# Side-chain replacements in a minibinder against a Pirellulaceae protein

The site on the carboxypeptidase regulatory-like domain-containing protein from Pirellulaceae poses a mixed chemical problem. Its strands expose small valine and threonine side chains, while its loops carry acidic, polar and hydrophobic groups. A binder has to cover the nonpolar surface and also supply partners for the polar groups from which it strips water.

Target sequence: MRINISSSITALMFSALLATVGCTGTSSEYGHVTGTVTINGSPVQDAVVTFAPAEGGRSATAVTQADGSYELNYTPGVKAAKLGSNTVRITTYIAPELDDNNRVVSPGTPERLPPEYSSGKEKTVEVEPGENTFDFVVEADKEKYPPPRQ

Starting 67-residue minibinder: DTEIERKIRRRKRVFRDQAKHMGLEGDEELLEFADEFLEENPDIVEKMSNGEIKLISVLVMLVFMSQ

Modelled complex:
């Protein structure tokens, strides 16, 4: 059958092309980033971690898990952050919900991390090609930054 | 307007306030994408209102998808 022969040749050529294109996945712009966030020895759950490239461009983000772990996402299919210097913001703040009359429907949650992390202006890290682990071990005055309310 | 339309409008306001605290308030493409997502997915808006889905998880997913 004529169609079967042509289809097999075309499939082989496309397969070879796809294999060569797959090699372009080597990151010259990104590094994979994981880590944990703790405050005074306790994991910080539901914090948003943002890495903003110092040179500008798209930020990478993650939400911390119950054990305080995170894995940054840059774009769909790219679990990474931009190479080079990145400023770090980590925030637990959840905005209150207001109705059309400015009445509180949901109170949100307060910021539980000190400004070194929550301001986005003080922490920087250097992201390198390949695997990066950045653990943010926050030590703060427990009177000023009490444990999350249960 | 309907109850779901009011819930959607409230979620839009909350998402914009949250984006400010995350340092993303200048990303107009993100904010417009989030508005459209909430309008097109009233079932997700209901689940956020019921506590079945966390608002912050949806917002971070939208940041990821808009980029």

All structures and binding outcomes here are computed predictions, not experimental measurements. In the starting model, binder helix 1 runs along the target loop from Y93 to D100, and helix 4 lies over target V48, T61, V63 and N73. Each design is made from the running best and compared with it.

## 1. F64Q

With F64Q, predicted binding is much stronger. The phenylalanine in helix 4 rests against target N73. Glutamine keeps that contact, reaches target T75 and P76, and hydrogen-bonds to the backbone and side chain of target T61. An amide probably suits this polar patch because it can pair with groups that a phenyl ring only covers. Binder D17 also gains a hydrogen bond to target Y93. F64Q is carried forward.

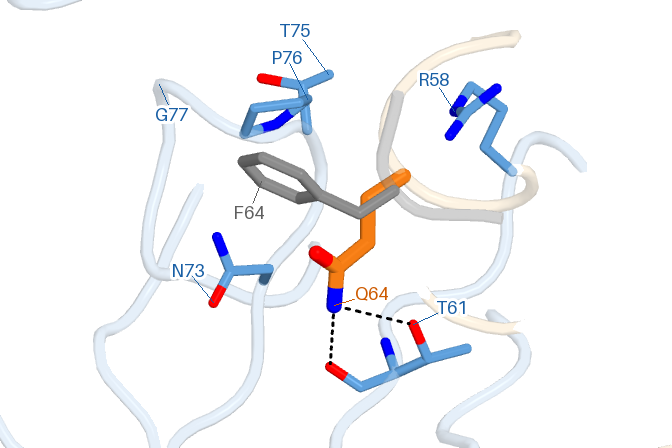
F64Q beside target T61, N73, T75 and P76, with the old side chain gray, the new one orange and target residues blue. The close-ups each come from a single predicted structure, whose polar contacts are dashed; the discussion ignores those that don't recur across predictions.

## 2. M22Y

M22Y comes out far behind in the prediction. Like methionine, tyrosine at this helix 1 position touches target V48, and it adds contact with target T91 and a backbone hydrogen bond to target T50. The binder shifts, however, and its D17 loses target Y93 and A95. The rigid ring may fit only at the expense of neighbouring interactions.

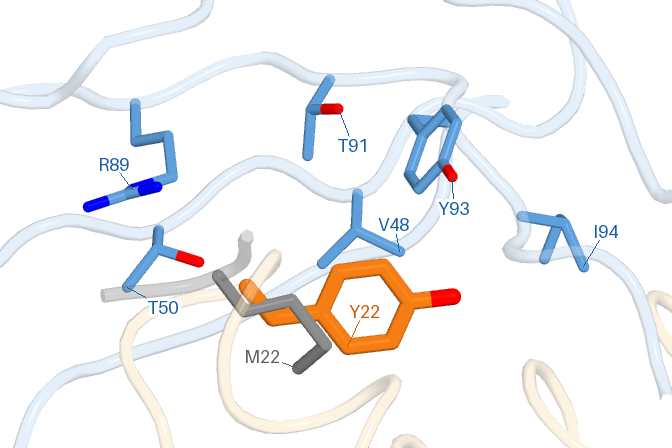
M22Y among target V48, T50, T91 and Y93.

## 3. K54E

K54E is predicted to be strongly deleterious. This binder loop lysine lies against target D46 and forms a salt bridge with it, whereas glutamate finds no lasting partner. Reversing the charge removes an attraction and probably adds repulsion from the aspartate.

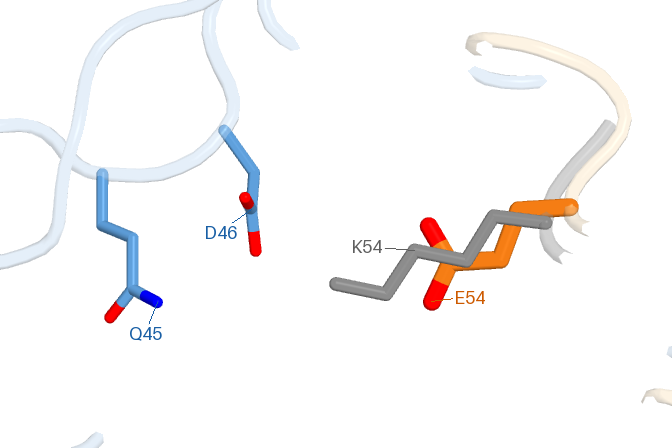
K54E near target Q45 and D46.

## 4. R11E/Q67S

R11E/Q67S leaves predicted binding about the same. In helix 1, the arginine's salt bridge to target E97 gives way to a close approach of like charges. At the binder's C terminus, glutamine contacts target R58, while serine contacts target N73 and T75. The binder also shifts, and its R6 pairs with target D100, which may offset the lost bridge. The replacements' separate effects are unresolved, and neither is kept.

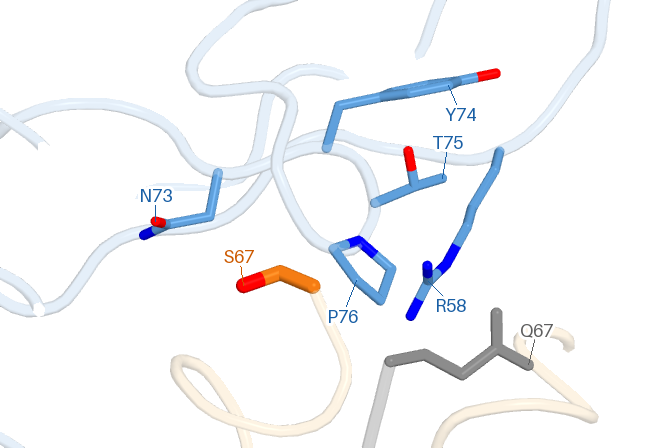
Q67S with target R58, N73 and T75.

## 5. I56Y

The modelled interaction gets much weaker with I56Y. Isoleucine in helix 4 sits against both target V48 and I94, linking a strand to a loop, but tyrosine retains only I94. Binder V14 and D17 also lose contact with target E97 and Y93, respectively. This hydrophobic spot appears to suit a compact aliphatic group better than a long ring with a polar tip.

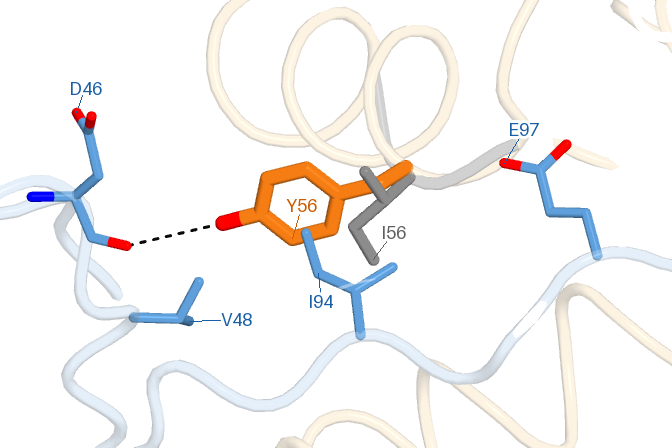
I56Y near target V48 and I94, with the old binder laid onto the new pose.

## 6. Q18R

For Q18R, predicted binding is far weaker. The helix 1 glutamine hydrogen-bonds to the target backbone at Y93 and A95. Arginine keeps the Y93 bond and adds one to target T91, but loses A95, and the binder moves, separating its D17 from Y93. The shorter amide, which can both donate and accept hydrogen bonds, seems better matched to this stretch of backbone.

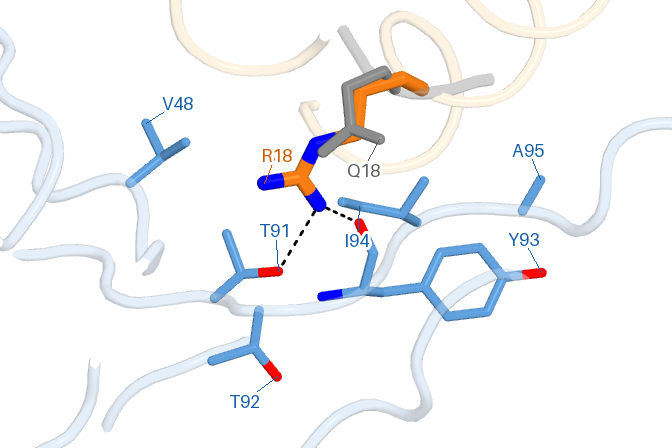
Q18R alongside target T91, Y93 and A95.

## 7. G23D/K54M

The design G23D/K54M falls far behind the running best in the prediction. Before these loop replacements, binder G23 only grazes target R89, and binder K54 pairs with target D46. Afterwards the binder cannot be placed reliably, so there are no new contacts to interpret. Loss of the positive charge is a plausible cause, consistent with K54E, but replacing a flexible glycine could also contribute.

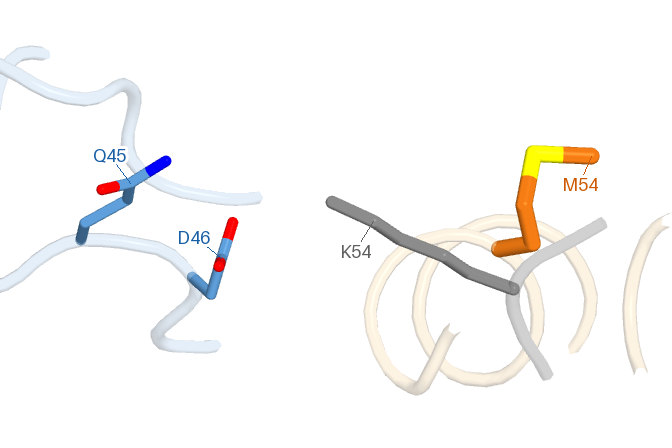
K54M near target Q45 and D46.

## 8. H21F

H21F is predicted to be deleterious. Histidine in helix 1 leans on target Y93. Phenylalanine does too, adding contact with target T91 and a backbone hydrogen bond to target R89. Meanwhile binder D17, a turn away, loses its hold on target Y93 and A95. That loss may outweigh the gains, although design 4 tolerates part of it.

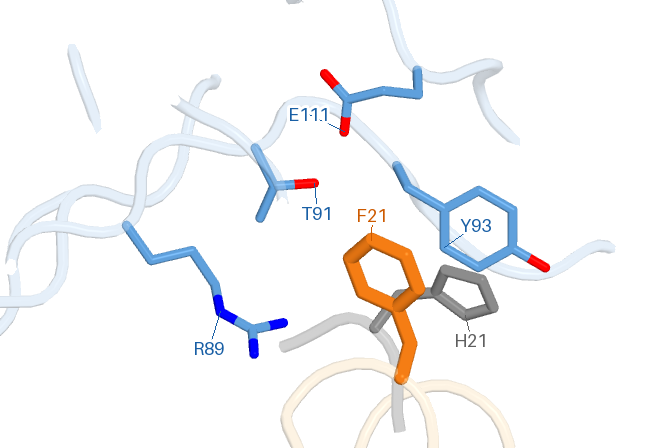
H21F among target R89, T91, Y93 and E111.

## 9. S57H/S66H

S57H/S66H comes out ahead in the prediction. Both positions are in helix 4. Binder S57 has no persistent partner, whereas H57 hydrogen-bonds to target D46 and touches target V63. Binder S66 brushes target R58, and H66 makes no steady contact. Nearby, binder Q64 gains a hydrogen bond to target N73, and binder Q67 gains one to the backbone of target S59. Neither replacement can be credited alone, and both are carried forward.

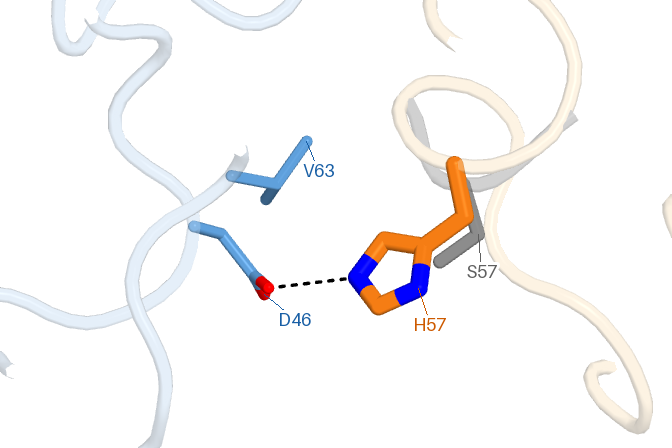
S57H beside target D46 and V63.

## 10. H57V

H57V is predicted to be neutral. Valine gives up the histidine's contacts with target D46 and V63 and establishes none of its own. Those contacts therefore seem dispensable and do not readily explain the gain in design 9. The running best keeps H57.

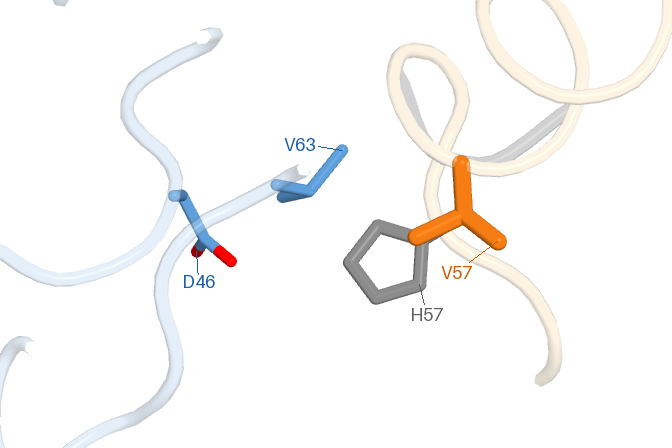
H57V beside target D46 and V63.

## 11. R10E

With R10E, the modelled interaction is essentially unchanged. The helix 1 arginine lies against target D99, while glutamate sits near the like-charged target D100. Binder Q67 also loses its bond to the backbone of target S59. Water around this part of the loop may screen the repulsion. R10 is retained.

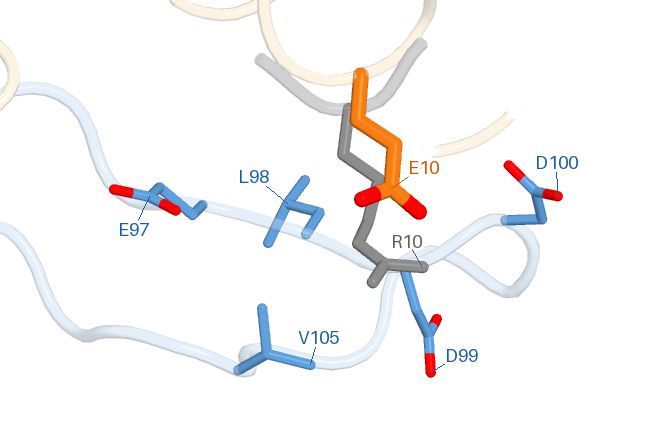
R10E facing target E97, L98, D99 and D100.

## 12. I56S/Q64F

Predicted binding is much weaker for I56S/Q64F. In helix 4, serine only skims target D46, V48 and I94, which isoleucine covers. Phenylalanine still touches target N73 and P76 but lacks the hydrogen bonds that binder Q64 makes to target R58, T61 and N73. The salt bridge from binder K54 to target D46 also disappears. Undoing the replacement from design 1 probably accounts for some of the loss, leaving the share of I56S uncertain.

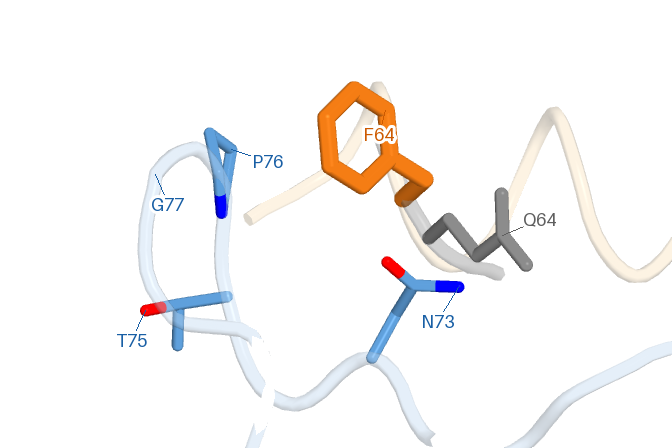
Q64F near target N73, T75 and P76, with the old binder laid onto the new pose.

## 13. R13Y

R13Y comes out about level with the running best in the prediction. The helix 1 arginine forms a salt bridge with target D100, and tyrosine has no stable contact. Binder R9 can pair with the same aspartate, which may make this bridge redundant. The replacement is not kept.

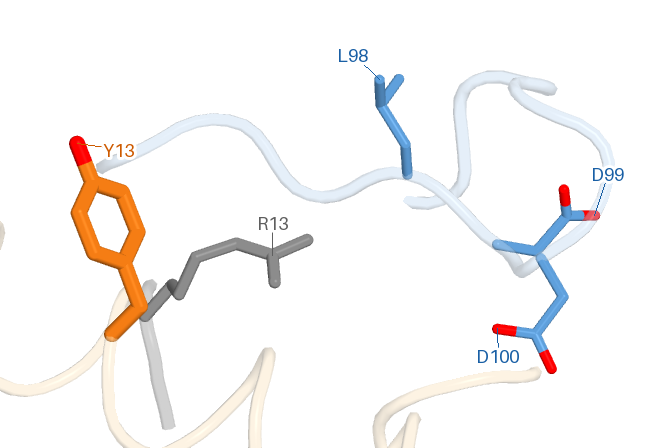
R13Y near target L98, D99 and D100.

## 14. L24F

The modelled interaction gets stronger with L24F. Leucine in this binder loop has no consistent contact, but phenylalanine lies across target T50, S59 and T61. A broad ring plausibly suits the shallow surface formed by these short side chains. Binder M22 also regains target V48 and makes a backbone hydrogen bond to target T50, while binder H57 loses its bond to target D46. L24F is carried forward.

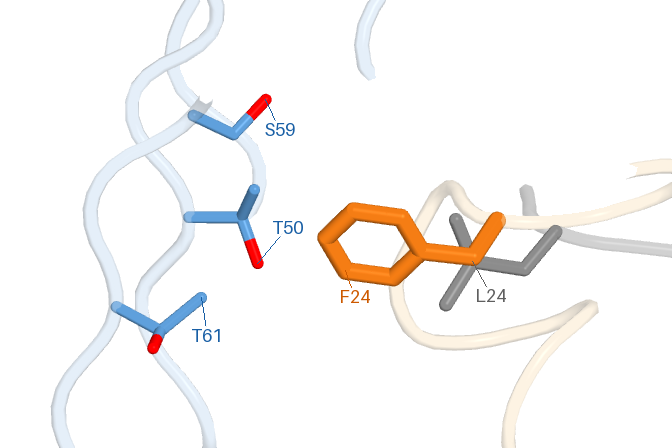
L24F with target T50, S59 and T61.

## 15. M22W

M22W comes out behind in the prediction. Tryptophan preserves the contact with target V48 and trades the backbone hydrogen bond to target T50 for a bond to target T91. Binder F24, however, loses target T50, S59 and T61. As with M22Y, a bulky ring at this helix 1 position appears to disturb its neighbours.

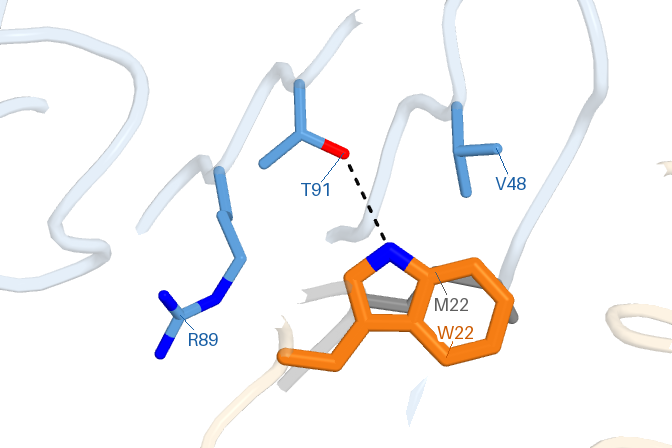
M22W among target V48, R89 and T91.

## 16. R9K/R11Y

R9K/R11Y makes little difference to predicted binding. In helix 1, lysine does not maintain the salt bridge from binder R9 to target D100. Tyrosine replaces the bridge from binder R11 to target E97 with a hydrogen bond and close contact, and binder R10 loses its own bridge to E97. Individual ion pairs along this loop again seem expendable. Neither replacement is kept.

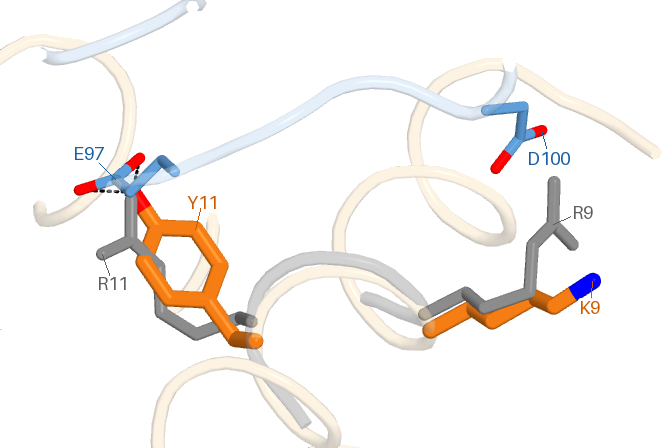
R11Y and R9K with target E97 and D100.

## The best design and what the target wants

The best design carries L24F/S57H/F64Q/S66H. Its predicted binding is far stronger than that of the start, and its interface is modelled with confidence.

Final sequence: DTEIERKIRRRKRVFRDQAKHMGFEGDEELLEFADEFLEENPDIVEKMSNGEIKLIHVLVMLVQMHQ

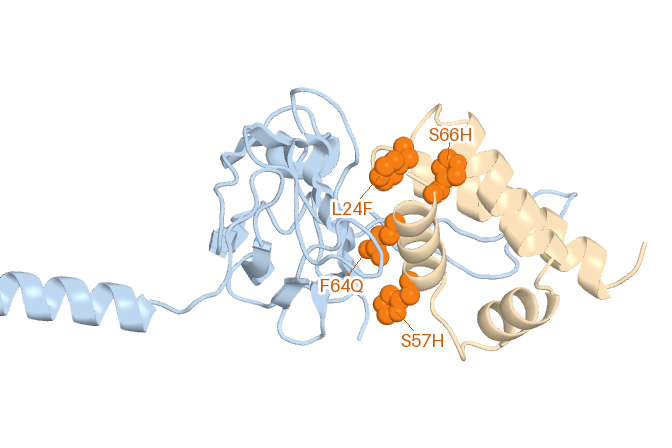
The whole final complex, with the target pale blue, the binder pale orange and side chains that differ from the start as orange spheres.

The predictions favor glutamine at binder positions 18 and 64, where amides hydrogen-bond to the target backbone at Y93 and A95, and at T61, respectively. They also favor a positive residue at binder position 54, opposite target D46. For nonpolar contact, the preferred binder residues are a compact isoleucine at 56, between target V48 and I94, a flexible methionine at 22, and a phenylalanine at 24, over target T50, S59 and T61. Histidine is preferred to phenylalanine at binder position 21, beside target Y93. Histidines at 57 and 66 help when introduced together, for reasons that remain unclear.

The binder replacements to avoid, according to the predictions, are bulky aromatics at 22 and 56, phenylalanine at 64, arginine at 18 and an acid at 54. Several of these make new contacts while disrupting others, so a side chain has to be judged together with its neighbours. Binder arginines 9, 10, 11 and 13, which face the target's acidic loop, tolerate the replacements tried, although every such design leaves other arginines in place there.